# Mutating an antibody Fv against the protein Q2FT37

The starting design was an antibody Fv of 231 residues, which modelling could not place with confidence on its target, the protein with UniProt accession Q2FT37. All structures and binding effects described here were inferred by computation, not observed.

Target sequence: MGHHLKRVVSPKSWGIPRKTDKFVTKTSPGPHNKNALPIVVWARDQMGIVRNMKEAKHVLREREIIVNGRPVRHPDMGIGIFDIVSIPKSGKHYRILRDKKGRHVTIPIDEDAASSRLVKITNKTIVKGGRIQLNLRDGSNVLTDKQYKSGDSIVLSLKEGQKNEIIDHFPFQPGNMAMIIGGKHSGVVGRIIEHIPVPGSLPNRVILKDESSGESFETIDEYVVMVGRESPAIDRWGIEE

Starting design: VH: QVQLVQSGAEVKKPGASVKVSCKASGYTFTDWQMHWVRQAPGQGLEWVGWINPRSGGTFYAQKFQGRVTMTRDTSISTAYMELSRLRSDDTAVYYCARDYDTIHGYMDYWGRGTLVTVSS VL: QAVLTQPPSVSGAPGQRVTISCTGSSSNIGADYDVHWYQQLPGTAPKLLIYGNSNRPSGVPDRFSGSKSGTSASLAITGLQAEDEADYYCQSWDSSLNGYVFGGGTQLTVL

Modelled complex:
């Protein structure tokens, strides 16, 4: 059996017509959750870079598409928000974001912007030798000797020889800028006003001010990704306000 | 057969804007990226930018950032390039060119060009 | 100033071989970006001649060939014919400019 799901049940975030084909590529297990977009759906359906699955498989076998600094070999590998997708031979680079309807959008970026990626720390683990392993939202991890907290964002280098070096840090704290990646406020850029810890298994709450409207709103900490400090890093990430 | 039909020549004054069109036929417009390239009289070729007609995404040469806007209308298979705050050194023939293989980034079919003259 | 340097002109007699160089730098050809070549006949739009360093599109005669080495590329034309009289441009990507770049062009004259 192939790794396919019926098109009518595909995630809305993929932005493909649900009623035109019976089956689409199912996402394999990988660094993103169930909302991850298969690379073939991105390349064929969203971007029109390849015309069919045969061409997609050829392009991937030739290592022409790089995701977060590594060649993608499988058409069902998932990509998601803040991923860097590159086509080195033509000098084309992209960042994956979401619009206000929660759909994946692709932002063209230059090579300098494509040399690093933004990622949220979900938790941390002490490993052998007393080092700290940061577990990241996309399922990857990095080791560090520095103090970082759950909910912070870090910027990881994608440059050869510097891969996974932490080159910047955006603390999850009042006054800093965040992007909302889920729920009814998905795609909104706001400034943290307050973090409200909630005892037990319920999600923590976060109050933000939408900088464009001036209105305050509430979401859960799972949906909050830090994108800057007091000054927004909006141009750096290609986020529209 | 692939054809890229461009709008007619334009004469503009400095400070004005111009919008050039490129209507595609003979292929699926949304399957291929579109470049814009210009050529000043007696000069070589200069890349302006590209648009992906499926996604609407654009990427502009640094020299034109802030002055160029590329759009498209997929219902009529037409790409557009608008250049604002025109200067006399913007006088050129402006070509649209199809990007056959986005992976390798080359231009397999070209329009016949649109002469834009900027004079006071 | 063209980022990719081509000779301004070359010439040859019918039946001869000519070559057109395209010299770049570490930010373009030297970073292993592909080189493409275009032919522009007088009064016409450019036409793709060579893509991906050495590949010919359908309809381009096999007397046209391309190669790339180091920071440079070369277009070779054998069996030169009168209709080959045109301007020739190389093209690549430049990482310093974050954009596609063309050579300054080479005017080929057939004697």
């Amino acid at each position: 059996m192939g790794h396919h799901l019926k098109r009518v049940v595909s995630p809305k975030s993929w932005g493909i017509p649900r009623k035109t084909d019976k089956f689409v590529t199912k996402t394999s297990p990988g660094p993103h959750n169930k909302n991850a977009l298969p690379i073939v759906v991105w390349a064929r359906d969203q971007m029109g870079i390849v015309r069919n699955m045969k061409e997609a498989k050829h392009v991937l076998r030739e290592r022409e598409i790089i995701v977060n600094g590594r060649p993608v070999r499988h058409p069902d590998m998932g990509i998601g928000i803040f991923d860097i997708v590159s086509i080195p031979k033509s000098g084309k680079h992209y960042r994956i974001l979401r619009d206000k309807k929660g759909r994946h959008v692709t932002i063209p970026i230059d090579e300098d912007a494509a040399s690093s990626r933004l990622v949220k720390i979900t938790n941390k683990t002490i490993v052998k030798g007393g080092r700290i392993q940061l577990n990241l939202r996309d399922g990857s991890n990095v080791l560090t000797d520095k103090q970082y907290k759950s909910g912070d964002s870090i910027v990881l280098s994608l440059k050869e020889g510097q891969k996974n070096e932490i080159i910047d840090h955006f603390p999850f704290q009042p006054g800093n800028m965040a992007m909302i990646i889920g729920g009814k406020h998905s795609g909104v850029v706001g400034r943290i006003i307050e973090h409200i810890p909630v005892p037990g298994s319920l999600p923590n709450r976060v109050i933000l001010k939408d900088e464009s409207s001036g209105e305050s709103f509430e979401t859960i900490d799972e949906y909050v990704v830090m994108v800057g400090r007091e000054s927004p890093a909006i141009d750096r990430w290609g986020i529209e306000e | 057969q692939v054809q890229l039909v461009q709008s007619g020549a334009e004469v503009k004054k400095p400070g004005a804007s111009v919008k050039v069109s490129c209507k595609a036929s003979g292929y699926t417009f949304t399957d291929w990226q579109m470049h814009w390239v210009r050529q000043a009289p007696g000069q070589g070729l200069e890349w302006v930018g590209w648009i992906n007609p499926r996604s609407g995404g654009t990427f502009y040469a640094q020299k034109f950032q802030g002055r160029v806007t590329m759009t498209r209308d997929t219902s009529i298979s037409t790409a557009y390039m608008e250049l604002s705050r025109l200067r006399s050194d913007d006088t050129a023939v402006y070509y649209c060119a199809r990007d056959y293989d986005t992976i390798h980034g080359y231009m397999d079919y070209w329009g016949r060009g649109t002469l834009v003259t900027v004079s006071s | 100033q063209a980022v990719l340097t081509q000779p301004p002109s070359v010439s040859g007699a019918p039946g001869q071989r000519v070559t057109i160089s395209c010299t770049g730098s570490s930010s373009n050809i030297g970073a292993d970006y592909d080189v493409h070549w275009y032919q522009q006949l007088p009064g016409t739009a450019p036409k793709l001649l060579i893509y991906g360093n050495s590949n010919r599109p359908s309809g381009v005669p096999d007397r046209f060939s391309g190669s790339k080495s180091g920071t440079s590329a070369s277009l070779a034309i054998t069996g030169l014919q009168a209709e080959d009289e045109a301007d020739y441009y190389c093209q690549s990507w430049d990482s310093s400019l974050n954009g596609y770049v063309f050579g300054g062009g080479t005017q080929l004259t057939v004697l």

Residues are numbered sequentially along each chain, with VH and VL marking the binder's heavy and light variable domains. Each design was made from the incumbent, the best design so far, and compared with it.

## VH Trp50Asp

The binder bearing VH Trp50Asp was predicted to underperform the starting design. The mutation replaced a large aromatic side chain in CDR-H2 with a small acidic one. Neither version had a reliable pose, so contacts could not explain the loss. Trp50 stayed.

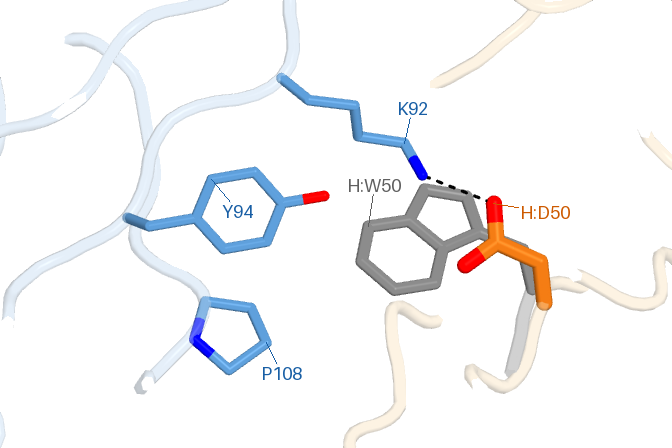
VH Trp50Asp, with the old side chain in gray, the new one in orange, and target Lys92, Tyr94 and Pro108 in blue. Throughout, dashed lines are the polar contacts of just the one model drawn; the text goes by what most predictions agree on, which may be fewer bonds.

## VH Ile103His

Given VH Ile103His, the variant was expected to fall short of the incumbent in binding the target. A polar ring replaced a branched hydrocarbon in CDR-H3, but placement remained uncertain and offered no explanation. Ile103 was retained.

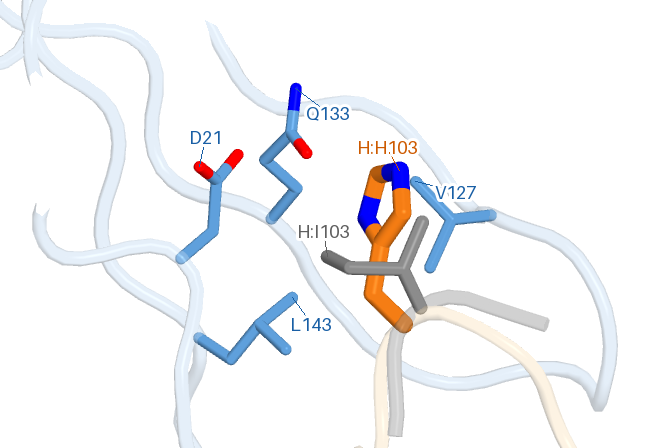
VH Ile103His, with the old binder laid onto the new pose and target Asp21, Val127, Gln133 and Leu143 drawn.

## VH Trp32His

The computed outcome of VH Trp32His for engagement of the target was a large improvement. The binder now had a defined pose, in which His32 of CDR-H1 just grazed target Arg51. So slight a contact hardly explained the gain; perhaps the bulkier tryptophan had obstructed docking or distorted the loop. This design became the incumbent.

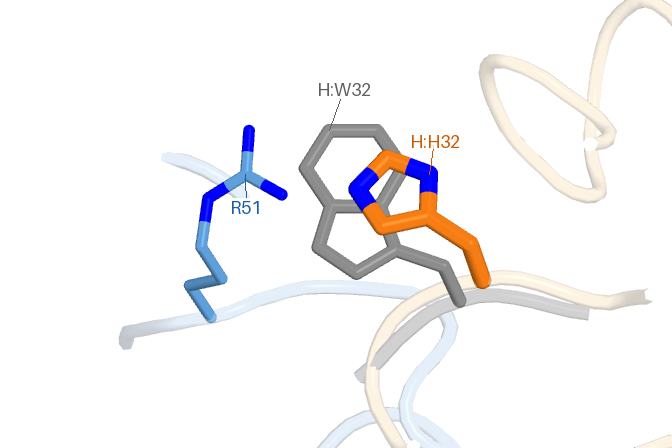
VH Trp32His with target Arg51.

## VH Gln33Arg/Arg54Gln

The binder bearing VH Gln33Arg/Arg54Gln was predicted to perform far below the incumbent. Gln33 in CDR-H1 had rested against target Lys92, and Arg54 in CDR-H2 against target Gln46, Met47 and Gly48. The double mutant had no dependable pose and was discarded. Repulsion between Arg33 and the target lysine was plausible, as was lost packing at VH position 54, but the two could not be separated.

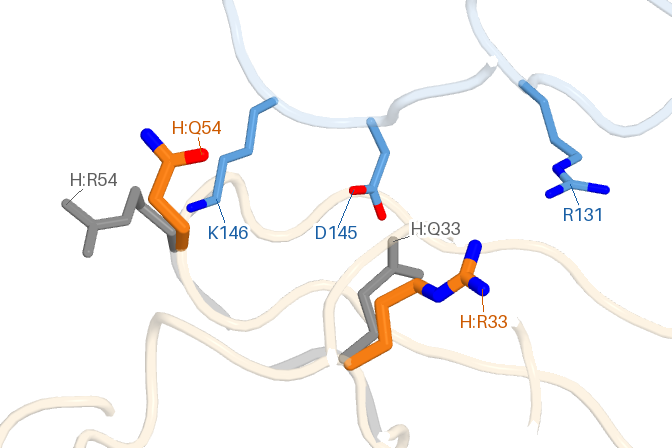
VH Gln33Arg/Arg54Gln, with the old binder laid onto the new pose and target Arg131, Asp145 and Lys146 drawn.

## VH Ser55Leu

Given VH Ser55Leu, the variant was expected to fall far short of the incumbent. Ser55 in CDR-H2 had only brushed target Gln46 and Met47, yet with leucine the pose became uncertain. The position may have needed a small or polar residue, and serine stayed.

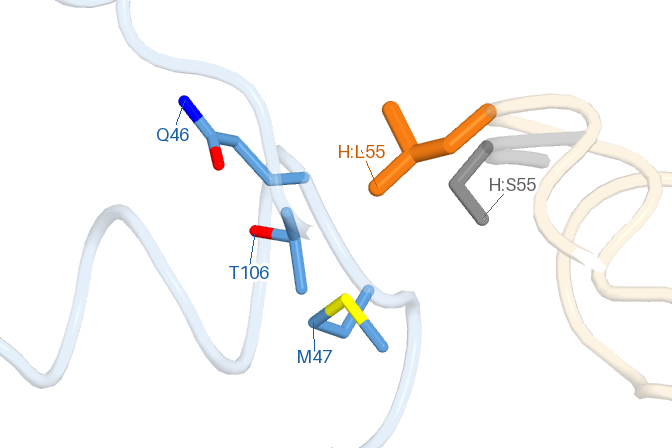
VH Ser55Leu with target Gln46, Met47 and Thr106.

## VH Gln33Tyr

The predicted outcome of VH Gln33Tyr was a large loss. Glutamine had lain against target Lys92, whereas the tyrosine variant could not be placed reliably. The ring was possibly too bulky for this site, and the incumbent stood.

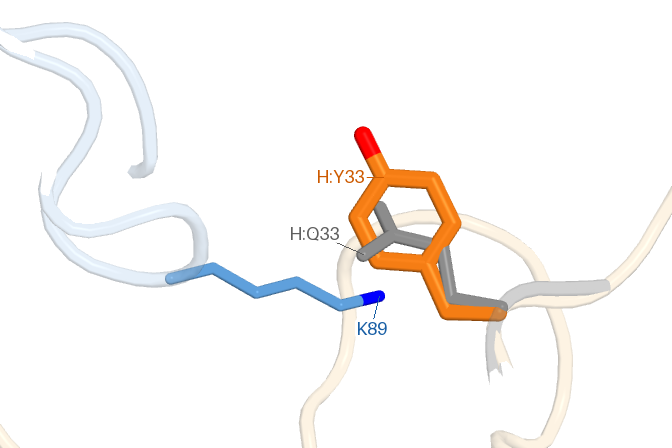
VH Gln33Tyr, with the old binder laid onto the new pose and target Lys89 drawn.

## VH Gln33Glu/His104Arg

The binder bearing VH Gln33Glu/His104Arg was predicted to outperform the incumbent. Glu33, similar to glutamine in shape but negatively charged, kept the packing against target Lys92 and added a salt bridge to it. In CDR-H3, His104 had skimmed target Glu64, Lys89 and Ser90, while Arg104 brought a like charge near that Lys89. Hydrogen bonds to target Lys92 from the VH Thr102 backbone and VL Tyr100 disappeared.

The salt bridge offered a plausible reason for the gain, although neither mutation was tested alone. Both were carried forward.

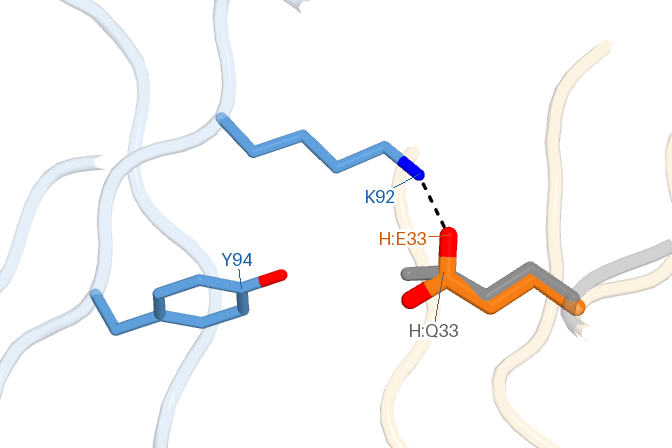
VH Gln33Glu with target Lys92 and Tyr94.

## VH Asp31His/VL Asn98Thr

Given VH Asp31His/VL Asn98Thr, the variant was expected to bind far less well than the incumbent. Asp31 in CDR-H1 had made marginal contact with target Gly48 and Arg51. His31 lay against target Asp45, Met47 and Gly48 and hydrogen-bonded to the Asp45 backbone. In CDR-L3, Thr98 lost the asparagine's packing against target Asp110 and its hydrogen bond to the target Glu111 backbone.

VH Glu33 and Asn52 gained contacts with target Tyr94 and Pro108, respectively, but VH Asn52 and Arg54 lost their hold on the target's Met47–Gly48 segment. The new contacts apparently failed to repay those displaced, and neither mutation was kept.

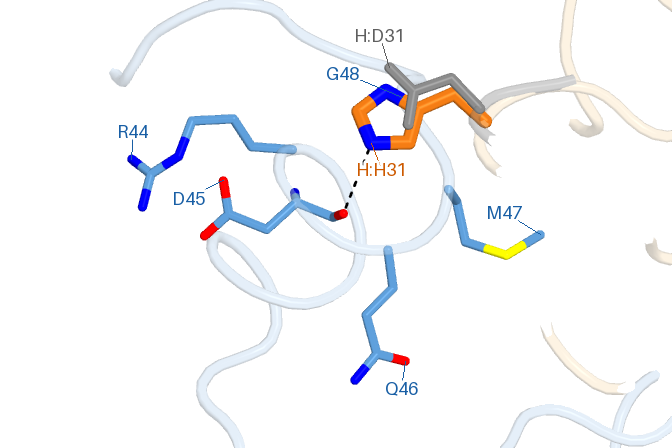
VH Asp31His, with the old binder laid onto the new pose and target Arg44 through Gly48 drawn.

## VH Thr58Trp/VL Asn98Gly

The computed outcome of VH Thr58Trp/VL Asn98Gly was essentially no change. Threonine and tryptophan at this CDR-H2 position both scarcely reached target Pro108, while VL Gly98 gave up the contacts with target Asp110 and Glu111. VH Arg104 gained a salt bridge to target Glu64, and VH Ile103 lost a backbone hydrogen bond to target Ser90.

Losing VL Asn98 was thus tolerable here, which cast suspicion on VH Asp31His in the preceding design without proving it responsible. The incumbent remained.

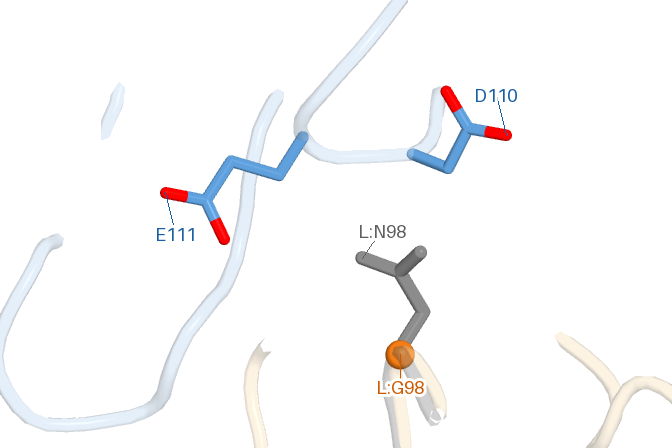
VL Asn98Gly with target Asp110 and Glu111.

## VH Asp99Gln/VL Trp93Tyr

The binder bearing VH Asp99Gln/VL Trp93Tyr was predicted to outperform the incumbent. In CDR-H3, Gln99 exchanged a salt bridge to target Lys92 for a hydrogen bond. With VH Glu33 already paired to that lysine, a second acid may have been unnecessary. In CDR-L3, Tyr93 preserved the packing against target Ser90 and Gly91, adding hydrogen bonds to the Gly91 backbone and target Glu111. Credit could not be divided, and both mutations were carried forward.

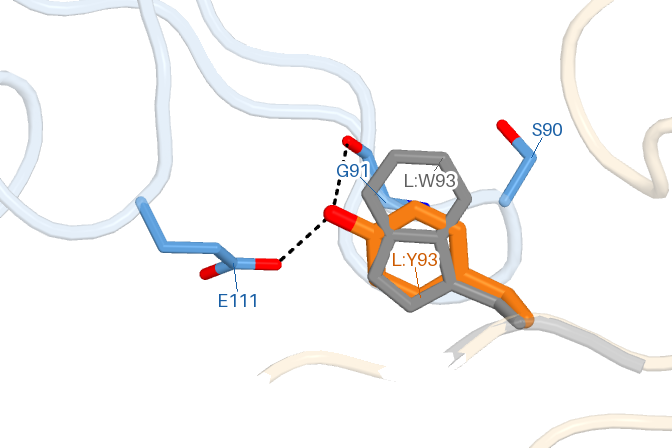
VL Trp93Tyr with target Ser90, Gly91 and Glu111.

## VH Ile103Thr

Given VH Ile103Thr, the variant was expected to fall short of the incumbent. Isoleucine had nestled against target Val59, Glu64 and Ile87 while its backbone hydrogen-bonded to target Ser90. Threonine added a hydrogen bond to Glu64 but lost the Val59 and Ser90 contacts, and VH Thr102 stopped packing against target Lys92.

Gains elsewhere, including a salt bridge from VH Arg104 to target Glu64, did not compensate. Together with the earlier histidine, this suggested a preference for a nonpolar side chain. Ile103 stayed.

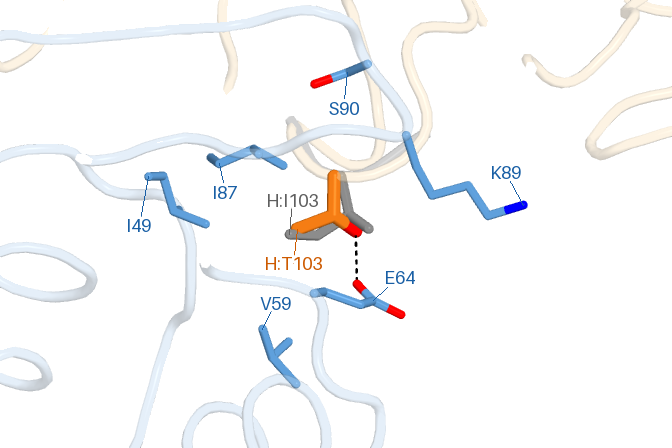
VH Ile103Thr with target Ile49, Val59, Glu64, Ile87, Lys89 and Ser90.

## VH Thr102Tyr

The predicted outcome of VH Thr102Tyr for engagement of the target was a loss. This CDR-H3 position kept its contact with target Ile49 and its backbone hydrogen bond to target Ser90, but packed against target Gly48 instead of Lys92. Neighbouring VH Ile103 traded target Ile87 for Lys89, suggesting that the ring had nudged the loop from its hydrophobic seat. Despite added contacts from VH Trp50 and VL Tyr100, the mutation was dropped.

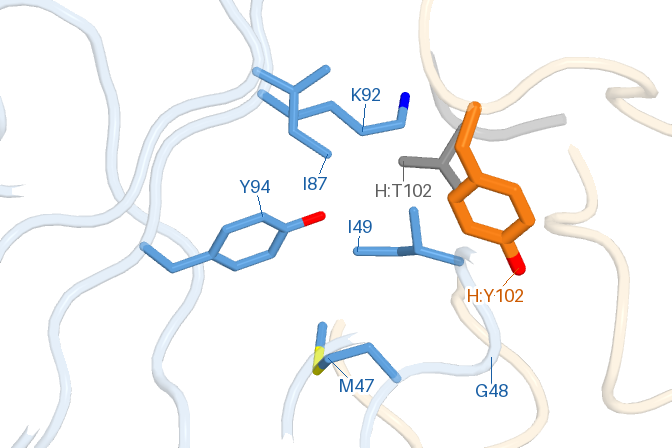
VH Thr102Tyr with target Met47, Gly48, Ile49, Ile87, Lys92 and Tyr94.

## VH Tyr100Gln

The binder bearing VH Tyr100Gln was predicted to perform much like the incumbent. Neither residue at this CDR-H3 position made lasting contact with the target, which probably explained the tolerance. New hydrogen bonds from VH His32 to target Arg51 and from VH Arg54 to the target Asp45 backbone brought no evident benefit. Tyrosine was retained.

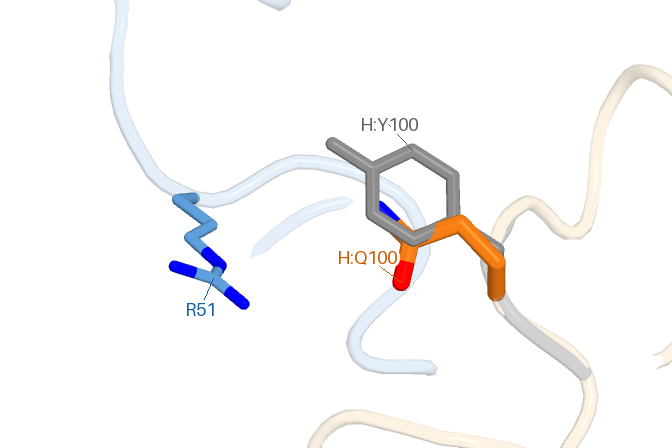
VH Tyr100Gln with target Arg51.

## VL Tyr93Leu

Given VL Tyr93Leu, the variant was expected to roughly equal the incumbent in binding. Leucine still lay against target Ser90 and Gly91 but lacked the tyrosine's hydrogen bonds. Those bonds may have been dispensable, or offset by new contacts from VH His32, VH Trp50 and VL Tyr100 to target Arg51, Tyr94 and Lys92, respectively. Tyr93 stayed.

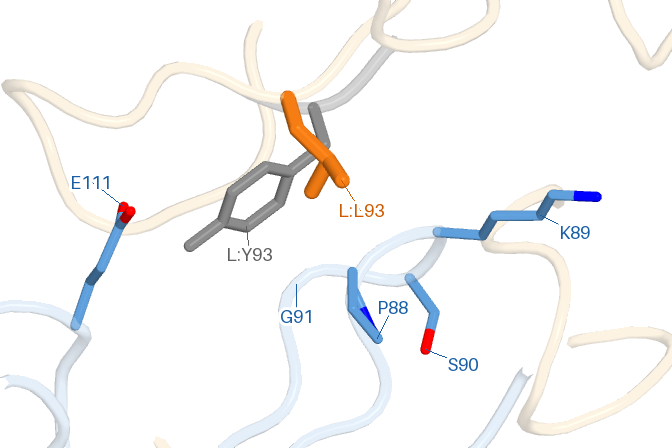
VL Tyr93Leu with target Pro88, Lys89, Ser90, Gly91 and Glu111.

## VH Trp32His/Gln33Glu/Asp99Gln/His104Arg with VL Trp93Tyr

The highest-ranked design combined these five mutations. It had a confidently modelled interface and was predicted to bind far better than the starting design.

Final design: VH: QVQLVQSGAEVKKPGASVKVSCKASGYTFTDHEMHWVRQAPGQGLEWVGWINPRSGGTFYAQKFQGRVTMTRDTSISTAYMELSRLRSDDTAVYYCARQYDTIRGYMDYWGRGTLVTVSS VL: QAVLTQPPSVSGAPGQRVTISCTGSSSNIGADYDVHWYQQLPGTAPKLLIYGNSNRPSGVPDRFSGSKSGTSASLAITGLQAEDEADYYCQSYDSSLNGYVFGGGTQLTVL

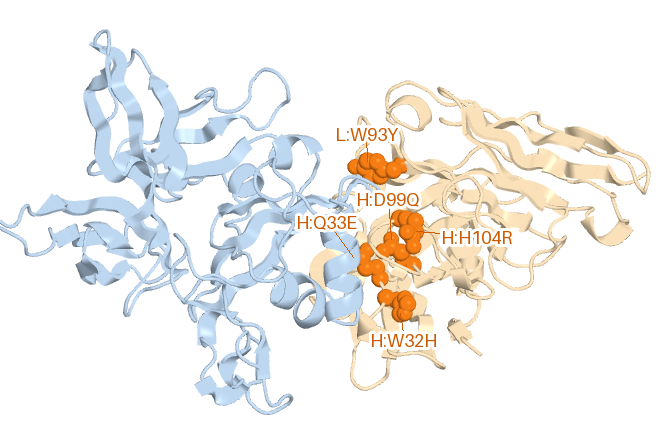
The whole final complex, with the target in pale blue, the binder in pale orange, and side chains that differ from the start as orange spheres.

The predictions favored a binder that surrounded target Lys92 with an acid at VH 33, a neutral hydrogen-bonding partner at VH 99, and packing from aromatic VH Trp50 and compact VH Thr102. The first two preferences rested on paired mutations. Nonpolar VH Ile103 suited target Val59 and Ile87, while its backbone held target Ser90.

Around this core, VH Asn52 and Arg54 met the target's Gln46–Gly48 stretch, VH Phe59 covered target Pro108 through Asp110, and VL Ser95 and Asn98 reached target Glu111. Either tyrosine or leucine served at VL 93, against target Ser90 and Gly91.

The predictions favored avoiding tryptophan at VH 32, where histidine fared far better, along with large side chains at VH 33, 55 and 102, aspartate at VH 50, and polar replacements at VH 103. Overall, they favored preserving the fit around target Ser90 and Lys92 over simply adding contacts.